# Reshaping a minibinder against a bacterial HIT family protein

The starting design is a 66-residue minibinder with three helices, modelled against a bacterial HIT (histidine triad) family protein.

Target sequence: MNDCIFCRIASGSVDPDLTVYEDAHVFIQISLHQKTGNRGHLLVIPKQHVANLFESPDELDAPLFSAIRRASTAVKKAFAADGIQIRQNNEAAAGQDVFHLHFHVIPRYHEDAFDRSHYELVPEEDRRNLADRINGHIH

Starting binder: MTDEELIQLAVNAYERQAKKEPGLKYNEKRARSTLGYYFGPFGVSEEVVEEGLERIRRVVEELRAQ

Here is the predicted structure of the unmutated complex.
């Protein structure tokens, strides 16, 4: 889908260096926006363009769940997370900002400041360093 | 990051793609998707979105006029 940034990323035309995992159905990318105390935030994204959970075909169920597990395991190990939060938003009212199905995988820590902290745009160099750490644990 | 800095990142991304794809014209849906990606959780007024869209449109038109 030429209109969709995630479709363009999946085709390799945008930011291919930030993809830490890819298979026939999904890719996993470092999130552009992360909270300072919770670095290692990944996005799990189907290559097929589906706007939200309601439009997702059954054949994506297993590939997406497996990719979410892979991302969660990798982040937990790479960043010594105490827990993993998974978030997925459907439609604008629920906070969806790009209308291509994607799952957030976020490292959490006991008594972290996640709810009180602000998102920031993570510099490209820092995202590359995070990707390198995750690459050691995701394959 | 300021609204201006975020808009500029989206403009630069769209321009890079337009340079690789000589047939790529201004497309509002694609521009909105690109802006949404860079603004993400920061939130943005429709006024700022409209500014971003206009700047993307102008950059593509200038690129195609060369």
């Amino acid at each position: 889908m030429n209109d969709c940034i995630f479709c363009r990323i999946a085709s390799g035309s945008v930011d291919p260096d930030l993809t830490v995992y890819e298979d026939a159905h999904v890719f996993i990318q470092i999130s552009l926006h992360q909270k300072t105390g919770n670095r290692g935030h990944l996005l799990v994204i189907p290559k097929q363009h589906v706007a939200n959970l309601f439009e997702s075909p059954d054949e994506l169920d297993a590939p997406l769940f497996s990719a979410i597990r892979r991302a969660s395991t990798a982040v937990k190990k790479a960043f010594a997370a105490d827990g993993i939060q998974i978030r997925q938003n459907n439609e604008a009212a629920a906070g969806q900002d790009v209308f291509h199905l994607h799952f957030h995988v976020i490292p959490r820590y006991h008594e972290d400041a996640f709810d009180r902290s602000h998102y920031e745009l993570v510099p490209e160099e820092d995202r590359r360093n995070l990707a390198d750490r995750i690459n050691g644990h995701i394959h | 990051m300021t609204d201006e800095e975020l808009i500029q990142l989206a403009v630069n991304a769209y321009e890079r793609q337009a340079k690789k794809e000589p047939g790529l014209k201004y497309n509002e849906k694609r521009a909105r998707s690109t802006l949404g990606y860079y603004f993400g959780p920061f939130g943005v007024s429709e006024e700022v979105v409209e500014e971003g869209l206009e700047r993307i449109r102008r950059v593509v038109e200038e690129l195609r006029a060369q």

The binder's second helix supplies most of the interface. Its Tyr37 nestles against target Ile5, Phe6, Ile9 and Leu32 and hydrogen bonds to target Gln29. On one side, binder Tyr38, Pro41 and Phe42 gather around target His33. On the other, binder Asn27 hydrogen bonds to target Asp3, while binder Gln17, Arg30 and Thr34 meet target Arg8.

All structures and outcomes here come from computation, not experiment. Each mutant is made from, and compared with, the best design so far, called the template. Substitutions are always in the binder.

## Leu6→Phe/Leu9→Ile

How does Leu6→Phe/Leu9→Ile affect binding? Predicted binding is about the same, so the template stays. Both first-helix leucines only graze target Leu121. The larger Phe6 rests against it properly, while Ile9 remains marginal and binder Gln17 stops packing against target Arg8. The extra hydrophobic contact comes with no clear net benefit.

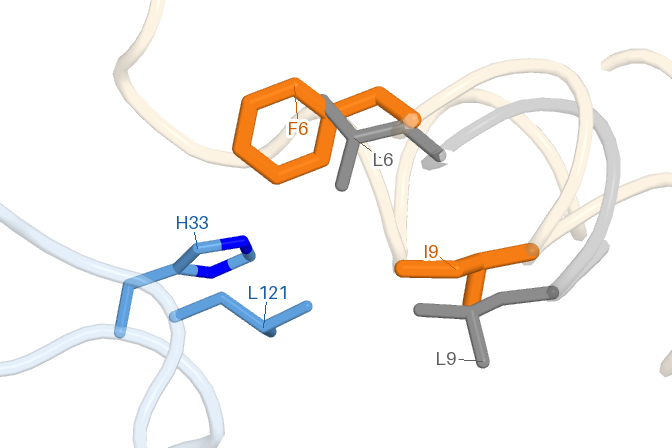
Leu6→Phe/Leu9→Ile, with old side chains in gray, new ones in orange, and target His33 and Leu121 in blue. The close-ups each come from a single predicted structure, whose polar contacts are dashed; only those that persist from model to model count as bonds in the text.

## Gly36→Ile/Tyr37→Trp

Does Gly36→Ile/Tyr37→Trp improve recognition of the target? No, modelled recognition hardly changes, and the template is kept. Gly36 skims target Asp97 and Val98, whereas Ile36 leans on target His33. Trp37 keeps target Phe6 and Leu32 but trades Ile5, Ile9 and the Gln29 hydrogen bond for Ser31, Leu43 and Val98. The binder sits differently, which may be how it accommodates the added bulk.

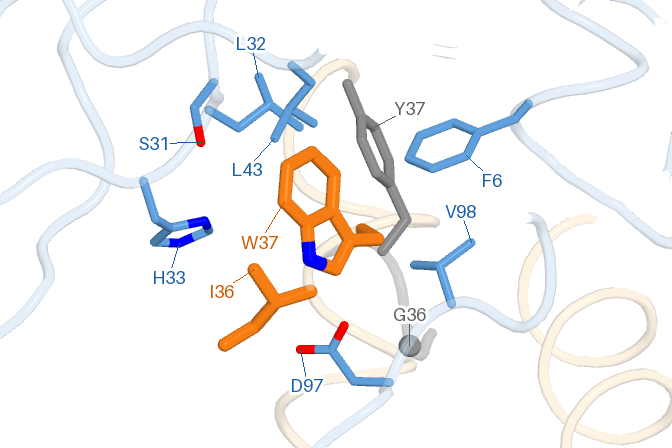
Gly36→Ile/Tyr37→Trp among target Phe6, Ser31, Leu32, His33, Leu43 and Val98.

## Thr34→Val

What does Thr34→Val do to affinity? It leaves predicted affinity roughly unchanged and is not adopted. Valine lacks the hydroxyl that bonds this second-helix position to target Arg8, and it only brushes target Ile5. Binder Gln17 also leaves Arg8 for the backbone of target Ser13, but binder Glu21 gains a salt bridge with Arg8, perhaps compensating.

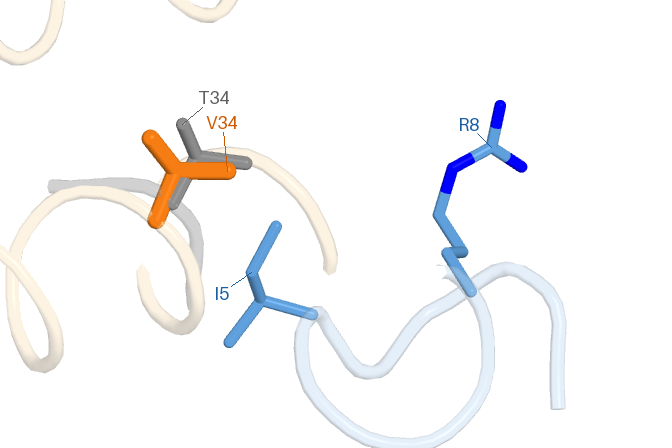
Thr34→Val beside target Ile5 and Arg8.

## Ala18→Met/Arg30→His

Is Ala18→Met/Arg30→His enhancing, neutral or detrimental? It is predicted to be enhancing, and becomes the template. Arg30 bonds to the backbone of target Asn2 but holds a positive charge near target Arg8. The mostly neutral His30 still lies against target Asp3 and Arg8, and its backbone now hydrogen bonds to that of Asp3.

Target Arg8 gains a salt bridge with binder Glu21 while losing hydrogen bonds to binder Gln17 and Thr34. Relief of repulsion is a plausible explanation, though Met18, which makes no lasting target contact from the first helix, could also contribute.

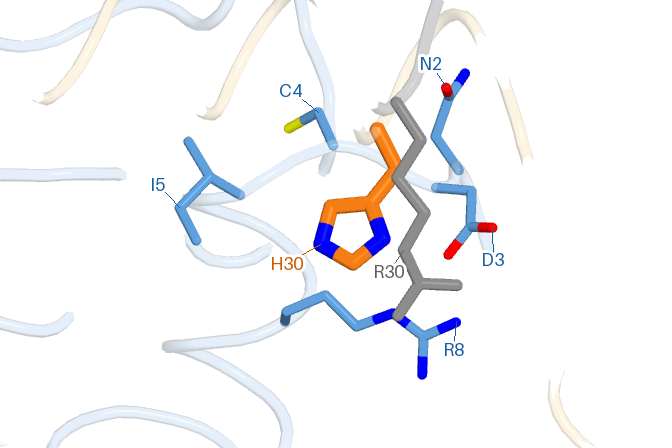
Arg30→His with target Asn2, Asp3 and Arg8.

## Gln17→Asp/Phe42→Tyr

Does Gln17→Asp/Phe42→Tyr leave binding unchanged? No, predicted binding falls sharply, and the template stands. There, Gln17 lightly touches target Arg8, Ser13 and Val14, while Phe42 lies against target His33, Tyr119 and Glu120. The mutant cannot be placed reliably, so it is unclear whether the new charge, the new hydroxyl or both are responsible.

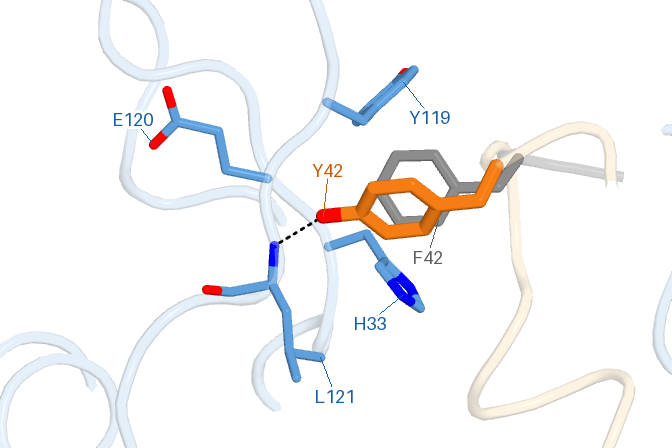
Phe42→Tyr near target His33, Tyr119, Glu120 and Leu121.

## Gly36→Ala/Gly40→Gln

Is Gly36→Ala/Gly40→Gln likely to hurt the interaction? Yes, it is expected to hurt badly, and is dropped. Both second-helix glycines skim the target, Gly36 at Asp97 and Val98, and Gly40 at His33 and Asp97. Added side chains may crowd this approach, but there is no dependable model of the bound mutant to confirm it.

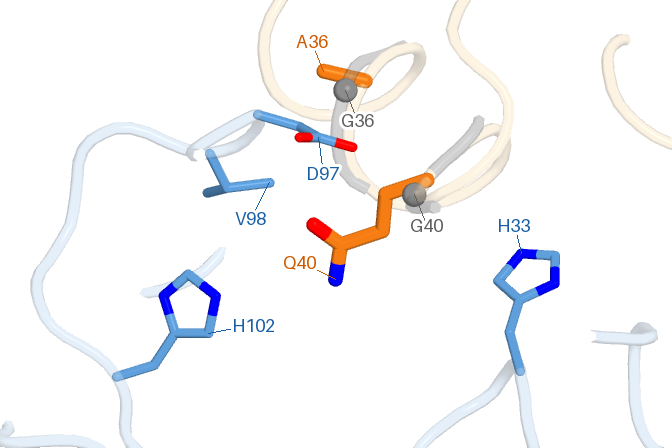
Gly36→Ala/Gly40→Gln with target His33, Asp97, Val98 and His102.

## Glu21→Gln/Leu24→Glu

Does Glu21→Gln/Leu24→Glu confer better recognition? Yes, predicted recognition improves, and both substitutions are carried forward. The salt bridge to target Arg8 moves along the binder's loop from position 21 to 24, where leucine offered only packing. Gln21 just grazes target Ser13. Binder His30 gains a hydrogen bond to Arg8, and binder Tyr37 reaches target Val98. Position 24 may be the better place from which to pair an acid with this arginine.

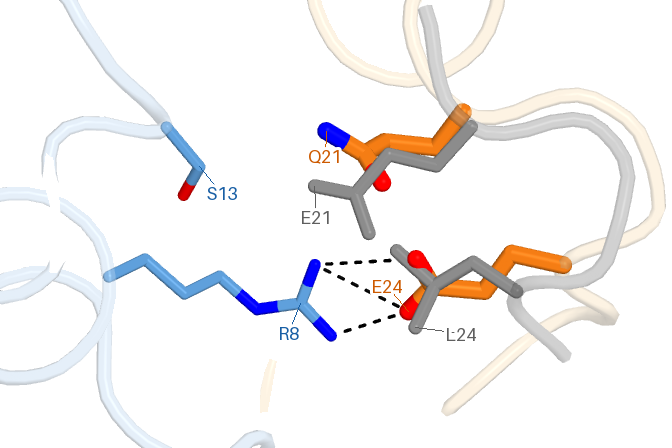
Glu21→Gln/Leu24→Glu beside target Arg8 and Ser13.

## Pro41→Ser/Phe42→Ala

What happens to affinity with Pro41→Ser/Phe42→Ala? Computed affinity drops steeply, so the template is retained. Pro41 and Phe42 both press on target His33 and Tyr119, and Phe42 also meets target Glu120. Ser41 merely brushes target Asp97, and Ala42 holds no contact. These small side chains apparently cannot replace the surface that the rings provide.

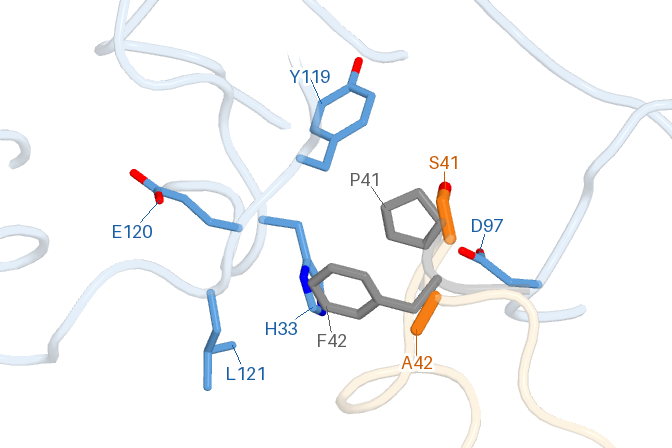
Pro41→Ser/Phe42→Ala with target His33, Asp97, Tyr119 and Glu120.

## Gln17→Met/Ala65→Arg

How should Gln17→Met/Ala65→Arg be classified? It enhances predicted affinity and becomes the template. Gln17 rests on target Val14, while the flexible, nonpolar Met17 covers both Val14 and Ile5, although binder Ser33 loses its packing on that isoleucine. A better hydrophobic match probably helps. Arg65, in the third helix, has no persistent target contact, but its share cannot be separated out.

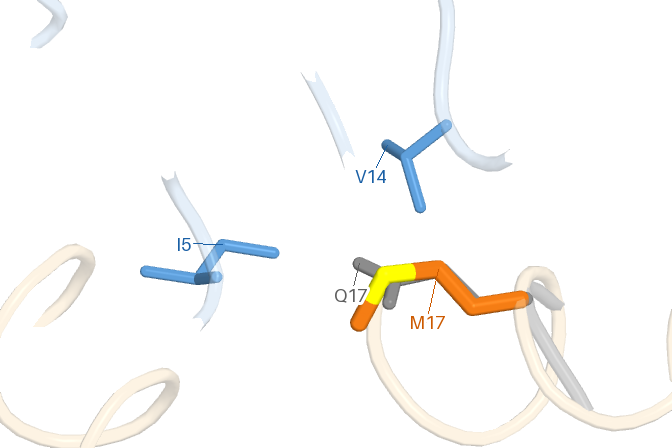
Gln17→Met with target Ile5 and Val14.

## Leu53→Met

Is binding unchanged by Leu53→Met? No, predicted binding goes down, and leucine stays. Neither side chain at this third-helix position engages the target, so contacts do not explain the loss. An effect on the binder's own packing is possible.

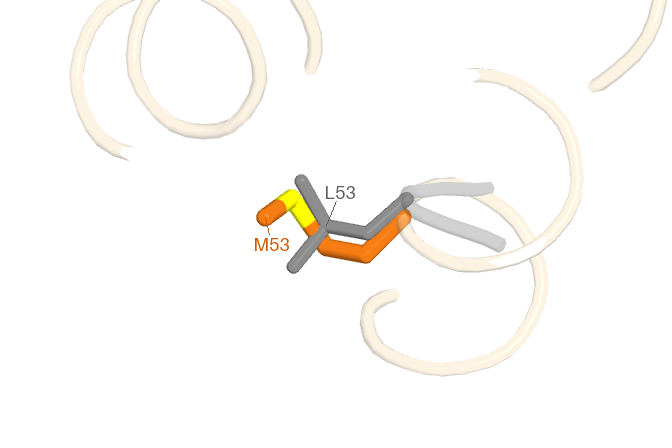
Leu53→Met, with no target residue near enough to draw.

## Glu24→Ser/Phe42→Asn

Would Glu24→Ser/Phe42→Asn harm the interaction? Yes, the predicted harm is large, and the mutant is set aside. Serine cannot supply Glu24's salt bridge to target Arg8, and asparagine lacks the ring that Phe42 lays against target His33, Tyr119 and Glu120. Either loss could matter, and no trustworthy bound arrangement emerges.

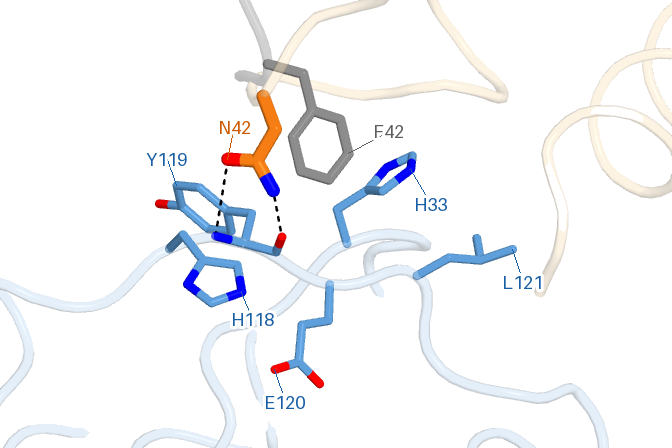
Phe42→Asn near target His33, Tyr119 and Glu120.

## Gly40→Leu/Phe42→Tyr

What is the effect of Gly40→Leu/Phe42→Tyr on binding? Modelled binding suffers greatly, leaving the template in place. Leucine adds bulk where Gly40 skirts target His33 and Asp97, and tyrosine adds a hydroxyl to a ring already in contact with the target. Crowding is plausible, though the mutant's placement is too uncertain to show it.

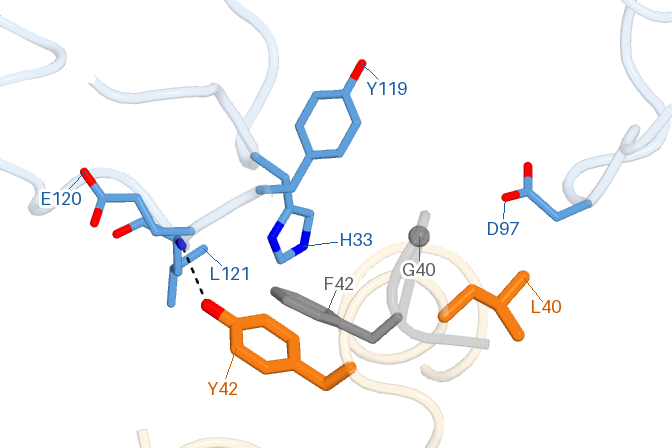
Gly40→Leu/Phe42→Tyr with target His33, Asp97, Tyr119 and Glu120.

## Gly52→Ala

Does Gly52→Ala improve recognition? Yes, computed recognition improves, and Ala52 joins the template. Contacts do not account for this: neither residue holds on to the target, and binder Phe42 even loses its packing against target Tyr119. Alanine favors helices more than glycine does, so it may steady the third helix.

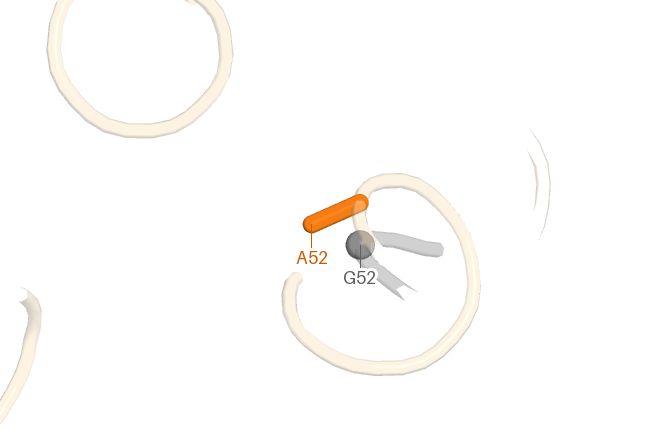
Gly52→Ala, with no target residue close enough to show.

## Gly36→Leu/Tyr37→Phe

What does Gly36→Leu/Tyr37→Phe do to affinity? It lowers predicted affinity greatly and is not kept. Leu36 presses on target Asp97, which glycine only skimmed, setting a nonpolar group against a charge. Phe37 retains target Ile5, Phe6 and Leu32 but loses Ile9 and, having no hydroxyl, the Gln29 hydrogen bond. Binder His30 also loses its backbone bond to target Asp3. Either substitution could be responsible.

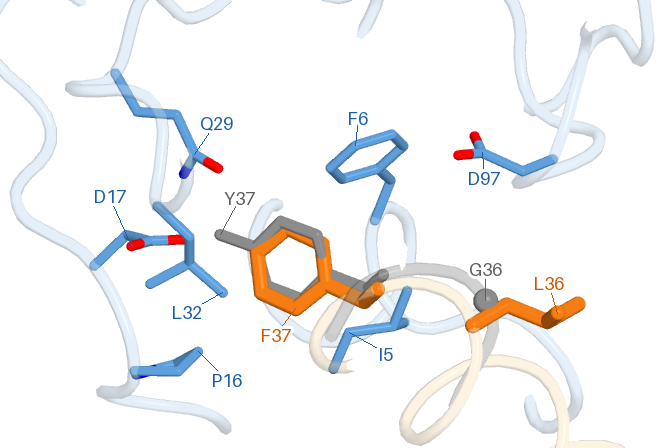
Gly36→Leu/Tyr37→Phe among target Ile5, Phe6, Gln29, Leu32 and Asp97.

## Asn27→Thr

Is Asn27→Thr enhancing, neutral or detrimental? It is predicted to be strongly detrimental, so asparagine stays. Threonine still hydrogen bonds to target Asp3 from this loop, but the backbone bond between binder His30 and Asp3 disappears. The branched side chain may satisfy its partner in a geometry that suits the neighboring helix poorly.

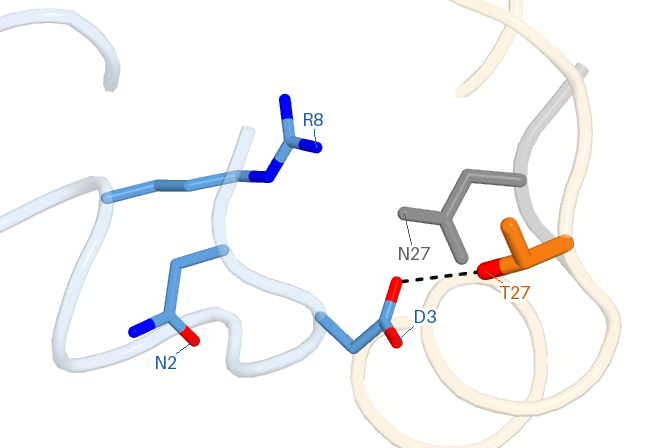
Asn27→Thr beside target Asn2, Asp3 and Arg8.

## Asn27→His/Gly36→His

Does Asn27→His/Gly36→His leave binding as it is? No, predicted binding plunges, and the template holds. One ring replaces the amide bonded to target Asp3, and another fills the position beside target Asp97 and Val98. Both might fit poorly, but the modelled complex is too uncertain to say.

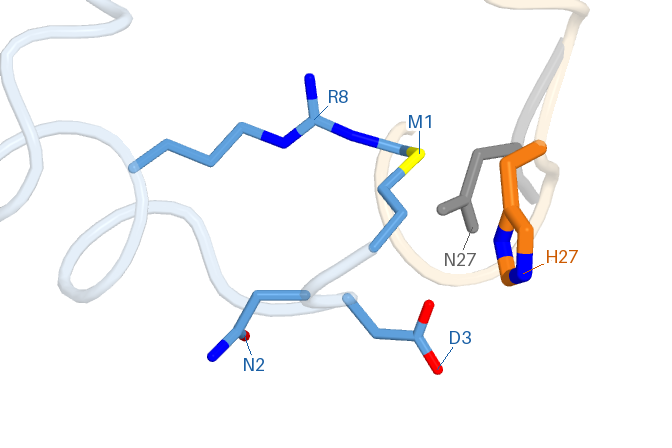
Asn27→His with target Met1, Asn2, Asp3 and Arg8.

## Asn27→Asp

Is Asn27→Asp likely to hurt the interaction? Yes, it is expected to hurt severely, and is discarded. Aspartate has nearly the shape of asparagine, but replaces the hydrogen bond to target Asp3 with a negative charge beside another. Binder His30 again loses its backbone bond to Asp3. Repulsion and the missing hydrogen bond donor are the likely causes.

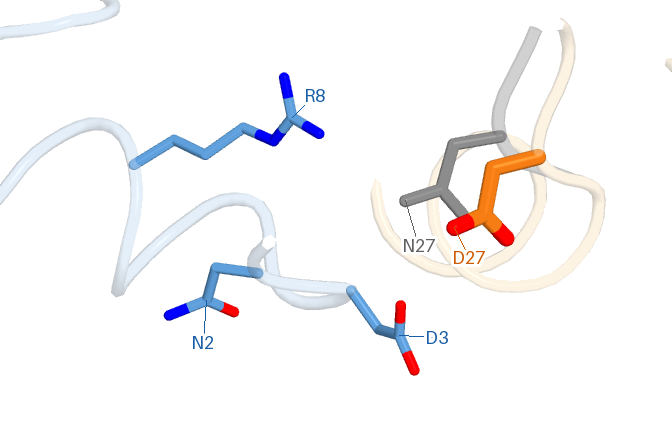
Asn27→Asp near target Asn2, Asp3 and Arg8.

## Lys20→Phe/Gly36→Lys

How does binding respond to Lys20→Phe/Gly36→Lys? It is predicted to suffer heavily, so neither substitution is adopted. Lys20, in the first helix, has no stable target contact, while Gly36 lies just at target Asp97 and Val98. A lysine could in principle pair with that aspartate, but the mutant finds no convincing position on the target, leaving the cause unresolved.

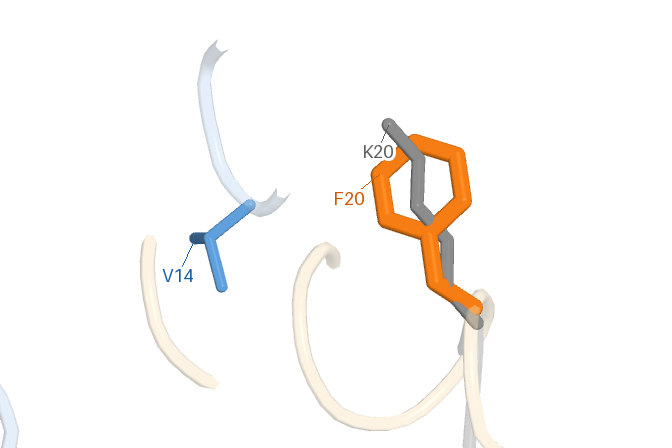
Lys20→Phe laid onto the earlier design's pose, with target Val14.

## Asn27→His/Tyr38→Trp

Does Asn27→His/Tyr38→Trp bring better recognition? No, predicted recognition is far worse, and the template remains. The mutant alters both Asn27, the partner of target Asp3, and Tyr38, which rests on target Leu32 and makes a backbone hydrogen bond with target His33. Larger side chains may disturb either site, but their new contacts cannot be established.

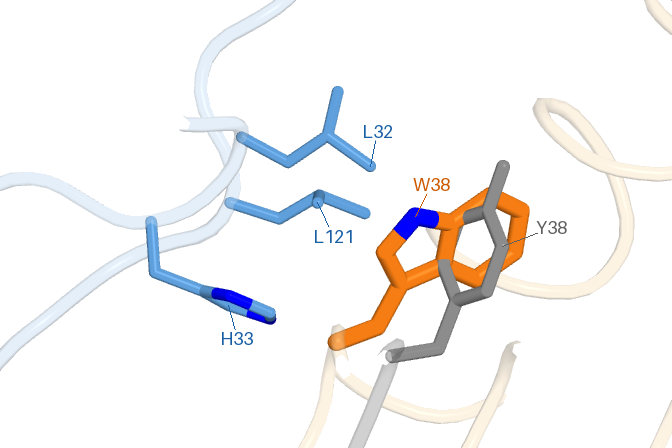
Tyr38→Trp with target Leu32, His33 and Leu121.

## The resulting design

The best design carries Gln17→Met/Ala18→Met/Glu21→Gln/Leu24→Glu/Arg30→His/Gly52→Ala/Ala65→Arg. Its predicted binding is far better than that of the starting design, and its interface is modelled with confidence.

Final binder: MTDEELIQLAVNAYERMMKKQPGEKYNEKHARSTLGYYFGPFGVSEEVVEEALERIRRVVEELRRQ

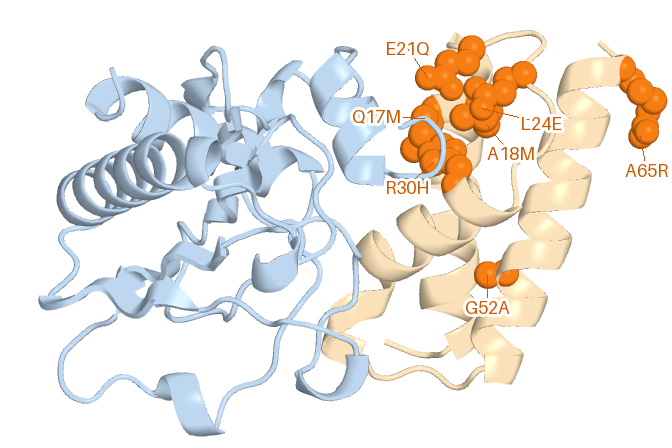
The whole final complex, with the target in pale blue, the binder in pale orange and side chains that differ from the start as orange spheres.

## What this target wants from a binder

The predictions favor a second helix that presents rings. Binder Tyr37 covers the hydrophobic patch of target Ile5, Phe6, Ile9 and Leu32 while bonding to Gln29, and binder Tyr38, Pro41 and Phe42 surround target His33. A nonpolar Met17 extends the binder's coverage across target Ile5 and Val14.

Near the target's N-terminus, they favor precise polar partners. Target Arg8 takes a salt bridge from binder Glu24 and hydrogen bonds from binder Gln21 and His30, with no arginine at position 30 to oppose it. Target Asp3 pairs with binder Asn27 and the His30 backbone. Away from the interface, alanine is preferred to glycine at binder position 52, and leucine to methionine at 53.

The clearest thing to avoid is replacing binder Asn27, where threonine or aspartate alone causes a large predicted loss. The predictions also favor keeping binder Phe42, Gly40 and Gly36, although these were only changed alongside other residues. Every such mutant fares far worse except Gly36→Ile/Tyr37→Trp, which sits differently and only matches its template.